# Tuning a nanobody against a MerR family regulator

The target is a bacterial transcriptional regulator of the MerR family, possibly just one domain of the protein. The site combines a loop near its N terminus, the end of a nearby helix with the turn that follows, and a later helix bearing charged and aromatic side chains. All structures and outcomes here are a model's predictions, plausible but untested by experiment.

Target sequence: MADDPRIPDKQFFRIGEVARLAGVKPHVLRFWETQFRSLKPEKSKSNHRVYGRADVGLVLRIRDLLYDEGFTIAGARRQLGEEVVSEIPAHTREVLQSVRNEVQELLRLVRE

Starting nanobody: QVQLVESGGGLVQPGGSLRLSCVASGFSISDDVMNWFRQAPGKEREFVAGVTPGDSYTYYADSVKGRFTVSRDDAKNTVYLQMNSLKPEDTGVYYCKRQGPYSPRSLWGQGTQVTVSS

Residues are numbered sequentially along each chain, without an antibody numbering scheme.

At the start, the binder's CDR2 covers the target's P5 to P8 loop and L21, using T52, Y57 and Y59. CDR3 spans the turn from G23 to K25 and the helix carrying R63, Y67 and D68. Each round modifies the incumbent, the best design so far, and is compared with it.

## Round 1

Replacing G with F at position 100, in CDR3, is predicted to destabilize the complex severely. The glycine only grazes the target's G23, and with phenylalanine the model finds no reliable placement for the binder. There may be no room for a ring here, or the loop may need glycine's backbone freedom.

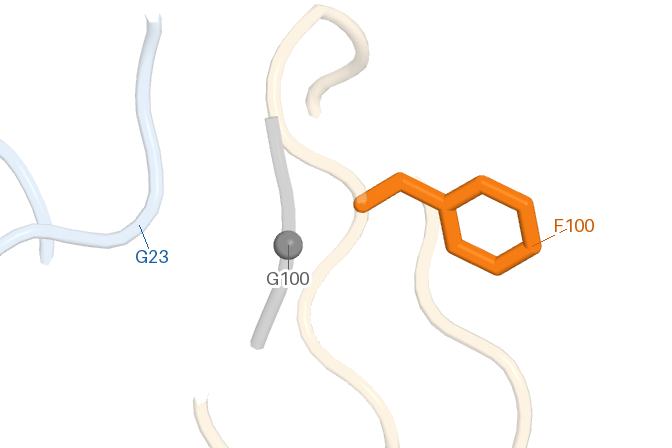
G to F at position 100 beside the target's G23, with the old side chain in gray, the new one in orange and target residues in blue. These views use one predicted model apiece and draw its polar contacts as dashes; the text follows the consensus of the predictions, so the two can differ.

## Round 2

K to Y at position 97 and Q to E at position 99, both in CDR3, together rank far worse. In the incumbent, K97 forms a salt bridge with the target's D68 and Q99 rests against R63. The variant has no dependable binding mode. Removing a positive charge and adding a negative one near D68 is a plausible cause, though the replacements cannot be separated.

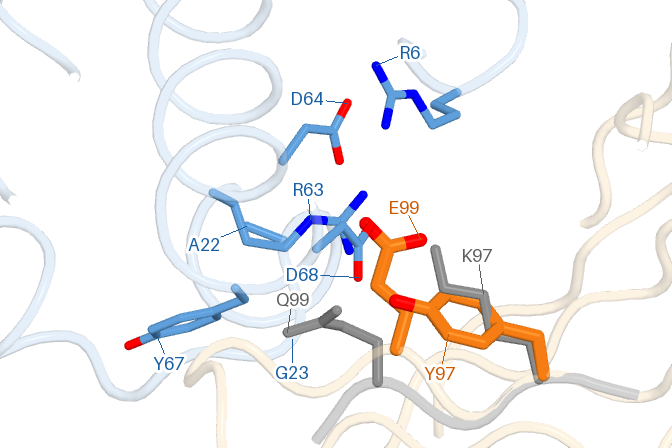
K to Y at position 97 and Q to E at position 99, overlaid on the earlier pose near the target's R63, D64, Y67 and D68.

## Round 3

S to T at position 28, in CDR1, with Q to T at position 99 is predicted to improve binding. Position 28 makes no lasting target contact in either form. T99 lies against the target's R63 as glutamine did, while the binder's P104 loses contact with Y67. These contacts do not explain the gain. Both threonines pass into the new incumbent.

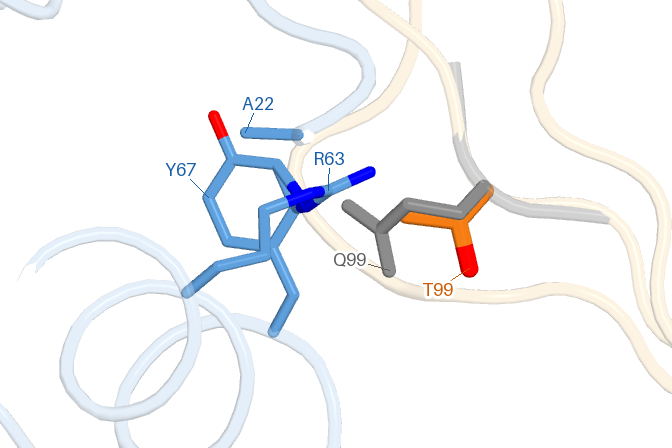
Q to T at position 99 near the target's A22, R63 and Y67, with the old binder overlaid on the new pose.

## Round 4

For Y to F at position 57, in CDR2, with G to N at position 100, the predicted effect is strongly negative. Y57 lies along the target's R6, I7 and P8 and hydrogen bonds to the backbone of P5 and I7. The variant lacks its hydroxyl, adds a side chain near G23 and cannot be placed with confidence. Either change could contribute.

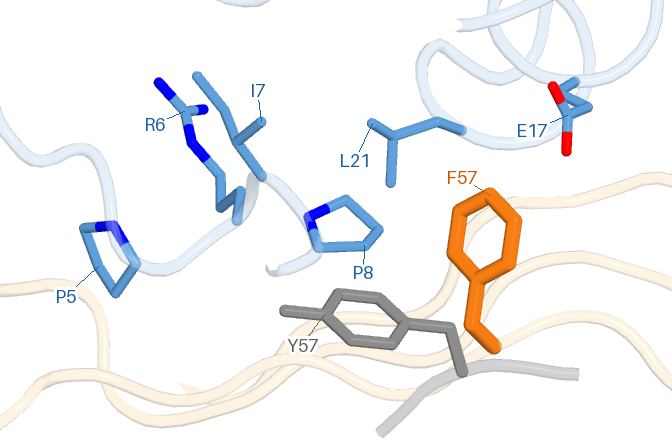
Y to F at position 57 beside the target's P5 to P8 loop, E17 and L21.

## Round 5

K to H at position 97 and Y to T at position 102, in CDR3, are predicted to impair binding greatly. Histidine, shorter and mostly neutral, gives up the salt bridge and only brushes the target's D68. Threonine loses the contact tyrosine made with K25. The binder's Y57 gains L21, but P101 leaves V24. CDR3 appears to loosen on both sides of the site.

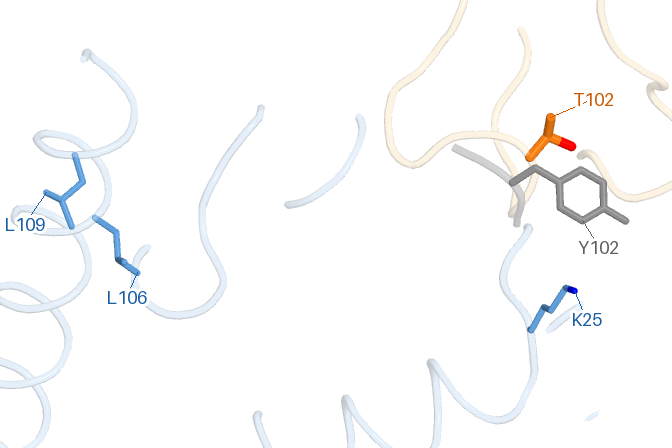
Y to T at position 102, shown with the target's K25, L106 and L109.

## Round 6

The variant with Y to F at position 59, in CDR2, and G to Y at position 100 ranks far worse. Y59 had rested on the target's P5 and R6, but now no convincing pose emerges. Given round 1, the ring at 100 is the likelier cause, so this says little about the hydroxyl at 59.

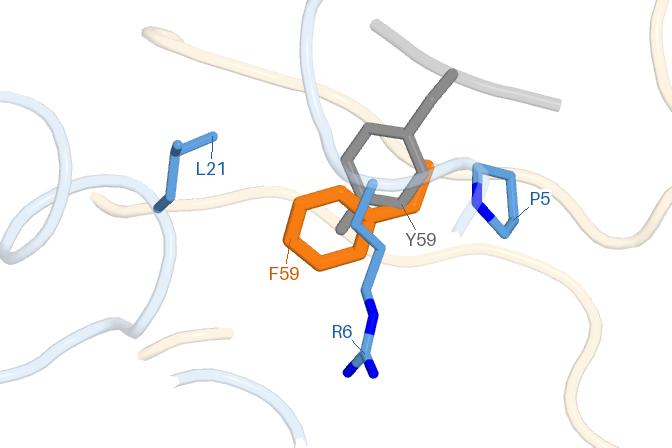
Y to F at position 59 near the target's P5, R6 and L21.

## Round 7

Combining S to G at position 56, in CDR2, with R to E at position 105, in CDR3, is predicted to destabilize the complex substantially. Position 56 stays clear of the target. R105 skims the target's L66, Y67 and G70, and glutamate skims only Y67. Meanwhile the binder's Y57 gains L21 but loses R6 and its hydrogen bonds to the P5 and I7 backbone. Glycine may loosen CDR2, or the new acid may be unwelcome near D68.

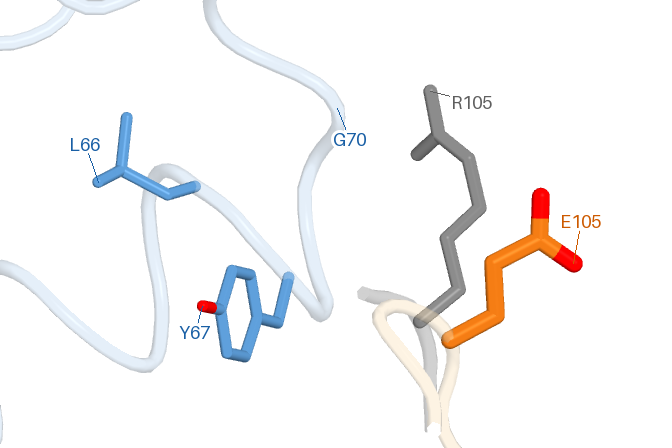
R to E at position 105 beside the target's L66, Y67 and G70.

## Round 8

On its own, Y to F at position 57 ranks worse. The ring still lies along the target's R6, I7 and P8, but the hydrogen bonds to the P5 and I7 backbone vanish. The hydroxyl therefore seems useful in this arrangement of CDR2. The loss is milder than in round 4, suggesting that N100 added to the damage there.

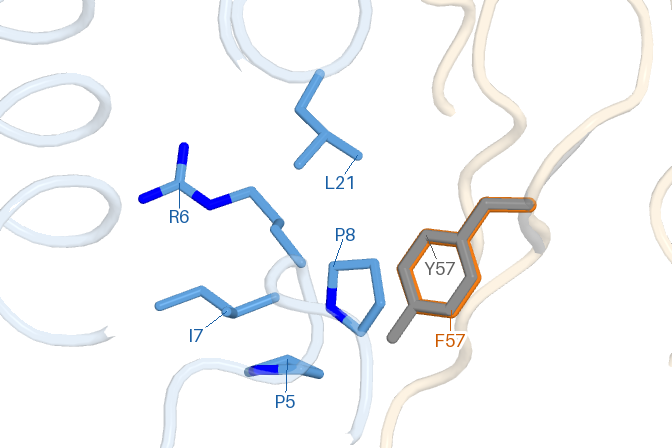
Y to F at position 57 against the target's P5 to P8 loop and L21.

## Round 9

When Y to F at position 57 comes with Y to K at position 102, the predicted effect is negative. F57 again lacks the backbone hydrogen bonds, though it reaches the target's L21. K102 loses tyrosine's contact with K25, perhaps through like-charge repulsion, and the binder's P101 lifts off G23, V24 and K25. T99 gains contact with Y67 and hydrogen bonds to R63 and D68, apparently too little to compensate.

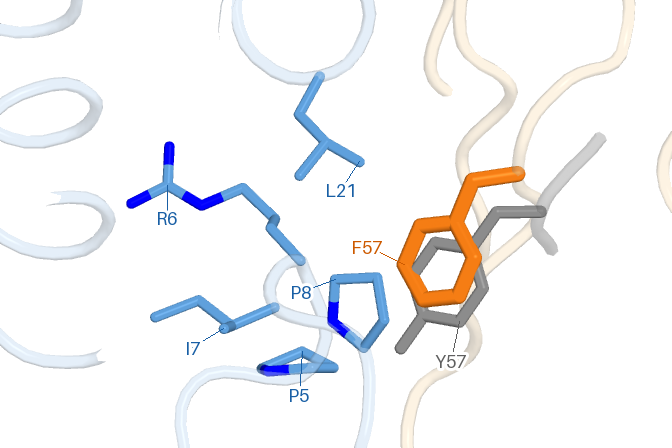
Y to F at position 57 in the paired variant, with the target's P5 to P8 loop and L21.

## Round 10

T to Y at position 99 is predicted to stabilize the complex. Threonine touched the target's R63; tyrosine keeps that contact, extends against D68 and hydrogen bonds to it. The binder's R105 and S106 also settle against Y67, although P101 loses G23. Tyrosine probably suits this helix because its ring can lie along an arginine while its hydroxyl reaches a carboxylate. This design becomes the incumbent.

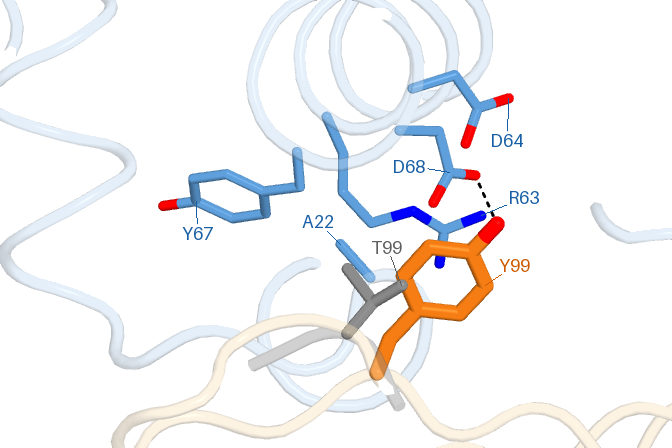
T to Y at position 99 among the target's A22, R63, D64, Y67 and D68.

## Round 11

S to K at position 106, in CDR3, is predicted to impair binding. Serine sits against the target's Y67 and hydrogen bonds to D68. Lysine might seem a natural partner for that acid, yet it forms no salt bridge and only grazes Y67 and G70, perhaps being too long. The binder's G100 gains a backbone hydrogen bond with G23, while P101 loses V24.

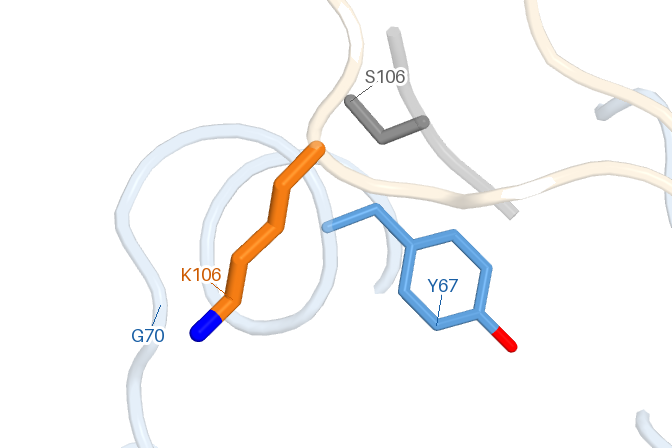
S to K at position 106 near the target's Y67 and G70, with the old binder overlaid on the new pose.

## Round 12

With S to G at position 106, the design ranks worse. Glycine keeps neither the hydrogen bond to the target's D68 nor the contact with Y67. The binder's P104 takes up Y67 as R105 leaves it, and P53 loses R20. With both a longer and a smaller residue falling short, serine's close-held hydroxyl seems to be what counts.

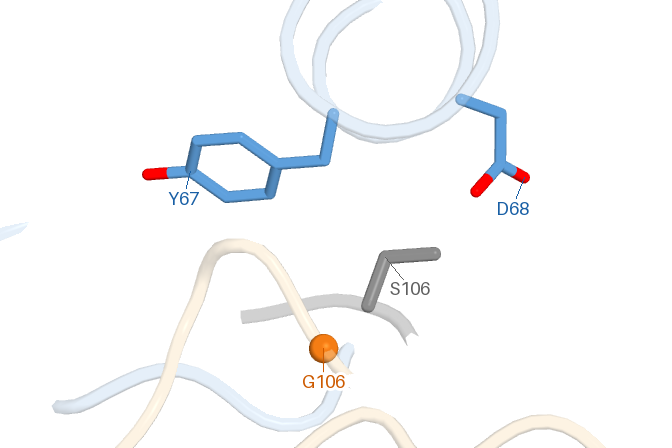
S to G at position 106 beside the target's Y67 and D68.

## Round 13

Y to L at position 99 with Y to D at position 102 has a large negative predicted effect. Leucine keeps the target's R63 but loses D68, and the binder's R105 and S106 come away from Y67. D102 turns tyrosine's contact with K25 into a salt bridge. That pairing, probably exposed to solvent, does not appear to offset the losses along the helix.

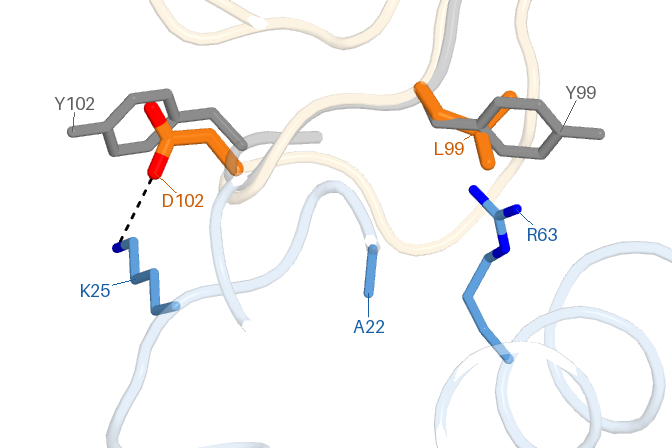
Y to L at position 99 and Y to D at position 102 near the target's A22, K25 and R63, with the old binder overlaid on the new pose.

## Round 14

P to F at position 101, in CDR3, is predicted to destabilize the complex. Proline rests on the target's V24 and K25. Phenylalanine keeps K25 and trades V24 for H27 and V28, while the binder's Y102 loses K25. The added reach may cost the loop a shape that proline helps to hold.

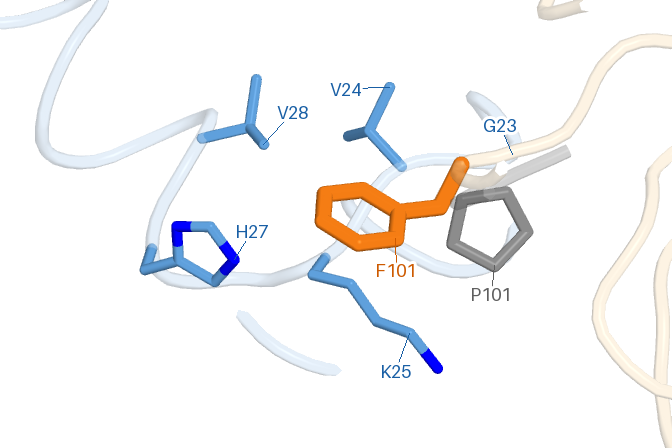
F replacing P at position 101, with the target's G23, V24, K25, H27 and V28.

## Round 15

D to E at position 55, in CDR2, K to Y at position 97 and Y to L at position 99 together rank far worse. The model cannot settle on a pose. D55 had only a glancing contact with the target's R20, whereas K97 and Y99 both engaged D68. Removing those partners is the likeliest explanation, and E55 cannot be judged separately.

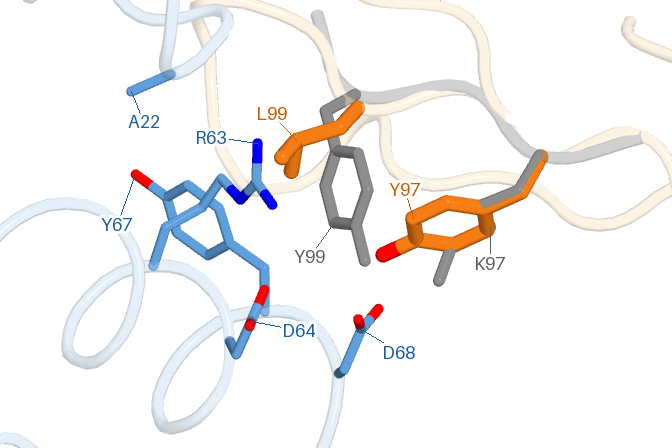
K to Y at position 97 and Y to L at position 99, overlaid on the earlier pose near the target's R63, D64, Y67 and D68.

## Round 16

P to G at position 53, in CDR2, Y to W at position 59 and R to Y at position 105 are together predicted to improve binding. G53 retains only a trace of proline's contact with the target's R20. Where Y59 covered P5 and R6, tryptophan spreads across R6, P8 and L21 and hydrogen bonds to the R6 backbone. Y105 lies against Y67, as arginine did.

Elsewhere, the binder's V33 gains L21 and G23, and framework F47 gains P5. Y57 gives up R6 and its backbone hydrogen bonds, so W59 seems to take over the job of holding this loop. No replacement can be credited alone, and all three enter the incumbent.

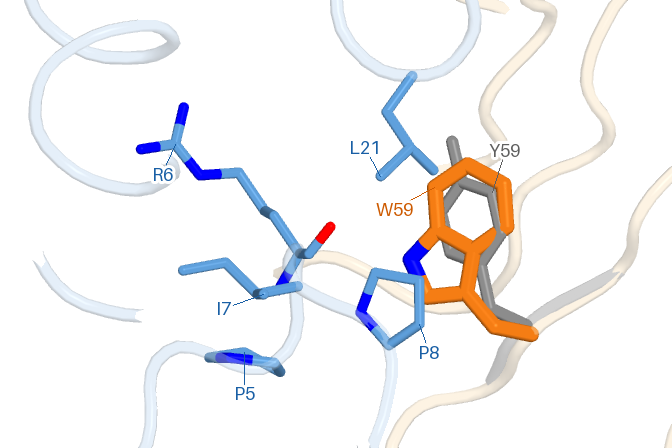
Y to W at position 59 against the target's P5 to P8 loop and L21, with the old binder overlaid on the new pose.

## Round 17

Y to F at position 99 with Y to G at position 105 is predicted to impair binding severely. In the incumbent, Y99 hydrogen bonds to the target's D64 as well as D68, and Y105 leans on Y67. Without the hydroxyl at 99 and the ring at 105, no trustworthy pose remains. Both losses probably weaken the hold on this helix, in unknown proportions.

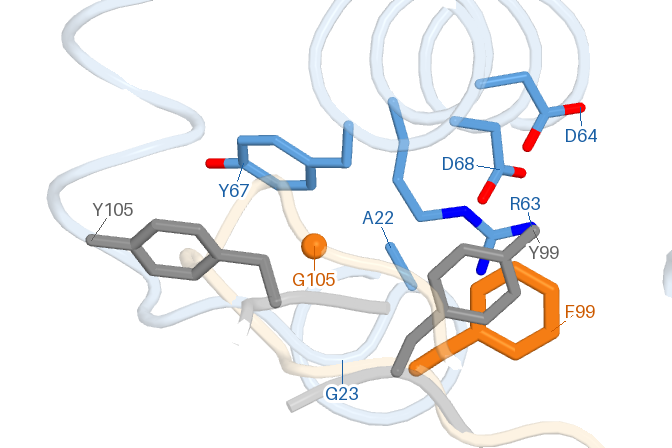
Y to F at position 99 and Y to G at position 105, overlaid on the earlier pose near the target's R63, D64, Y67 and D68.

## The best design and what the target favors

The round 16 design is the best of the run. It carries T28, G53, W59, Y99 and Y105, ranks far better than the start and has a confidently predicted interface.

Final nanobody: QVQLVESGGGLVQPGGSLRLSCVASGFTISDDVMNWFRQAPGKEREFVAGVTGGDSYTWYADSVKGRFTVSRDDAKNTVYLQMNSLKPEDTGVYYCKRYGPYSPYSLWGQGTQVTVSS

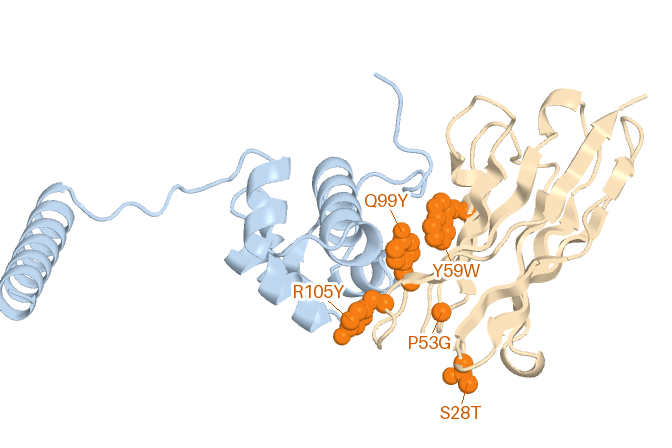
The final complex, with the target in pale blue, the binder in pale orange and side chains that differ from the start as orange spheres.

The predictions favor a binder that gathers polar partners around the target's D68: lysine at 97 for a salt bridge, serine at 106 for a short hydrogen bond, and tyrosine at 99 to lie against R63 while bonding to D64 and D68. Tyrosine at 105 is compatible with the neighboring Y67.

On the target's N-terminal loop and L21, they favor aromatic side chains that can also hydrogen bond to backbone, first Y57 and ultimately W59. The binder's V33, F47 and T52 fill out this patch, and D55 pairs with the target's R20. At the G23 to K25 turn, the preferred CDR3 keeps G100, P101 and Y102.

The predictions argue against a side chain at 100, a bulky ring at 101, and lysine or glycine at 106. Variants that replace K97, strip a tyrosine hydroxyl from 99 or add acids to CDR3 also rank far worse, although those changes are only seen in combination with others.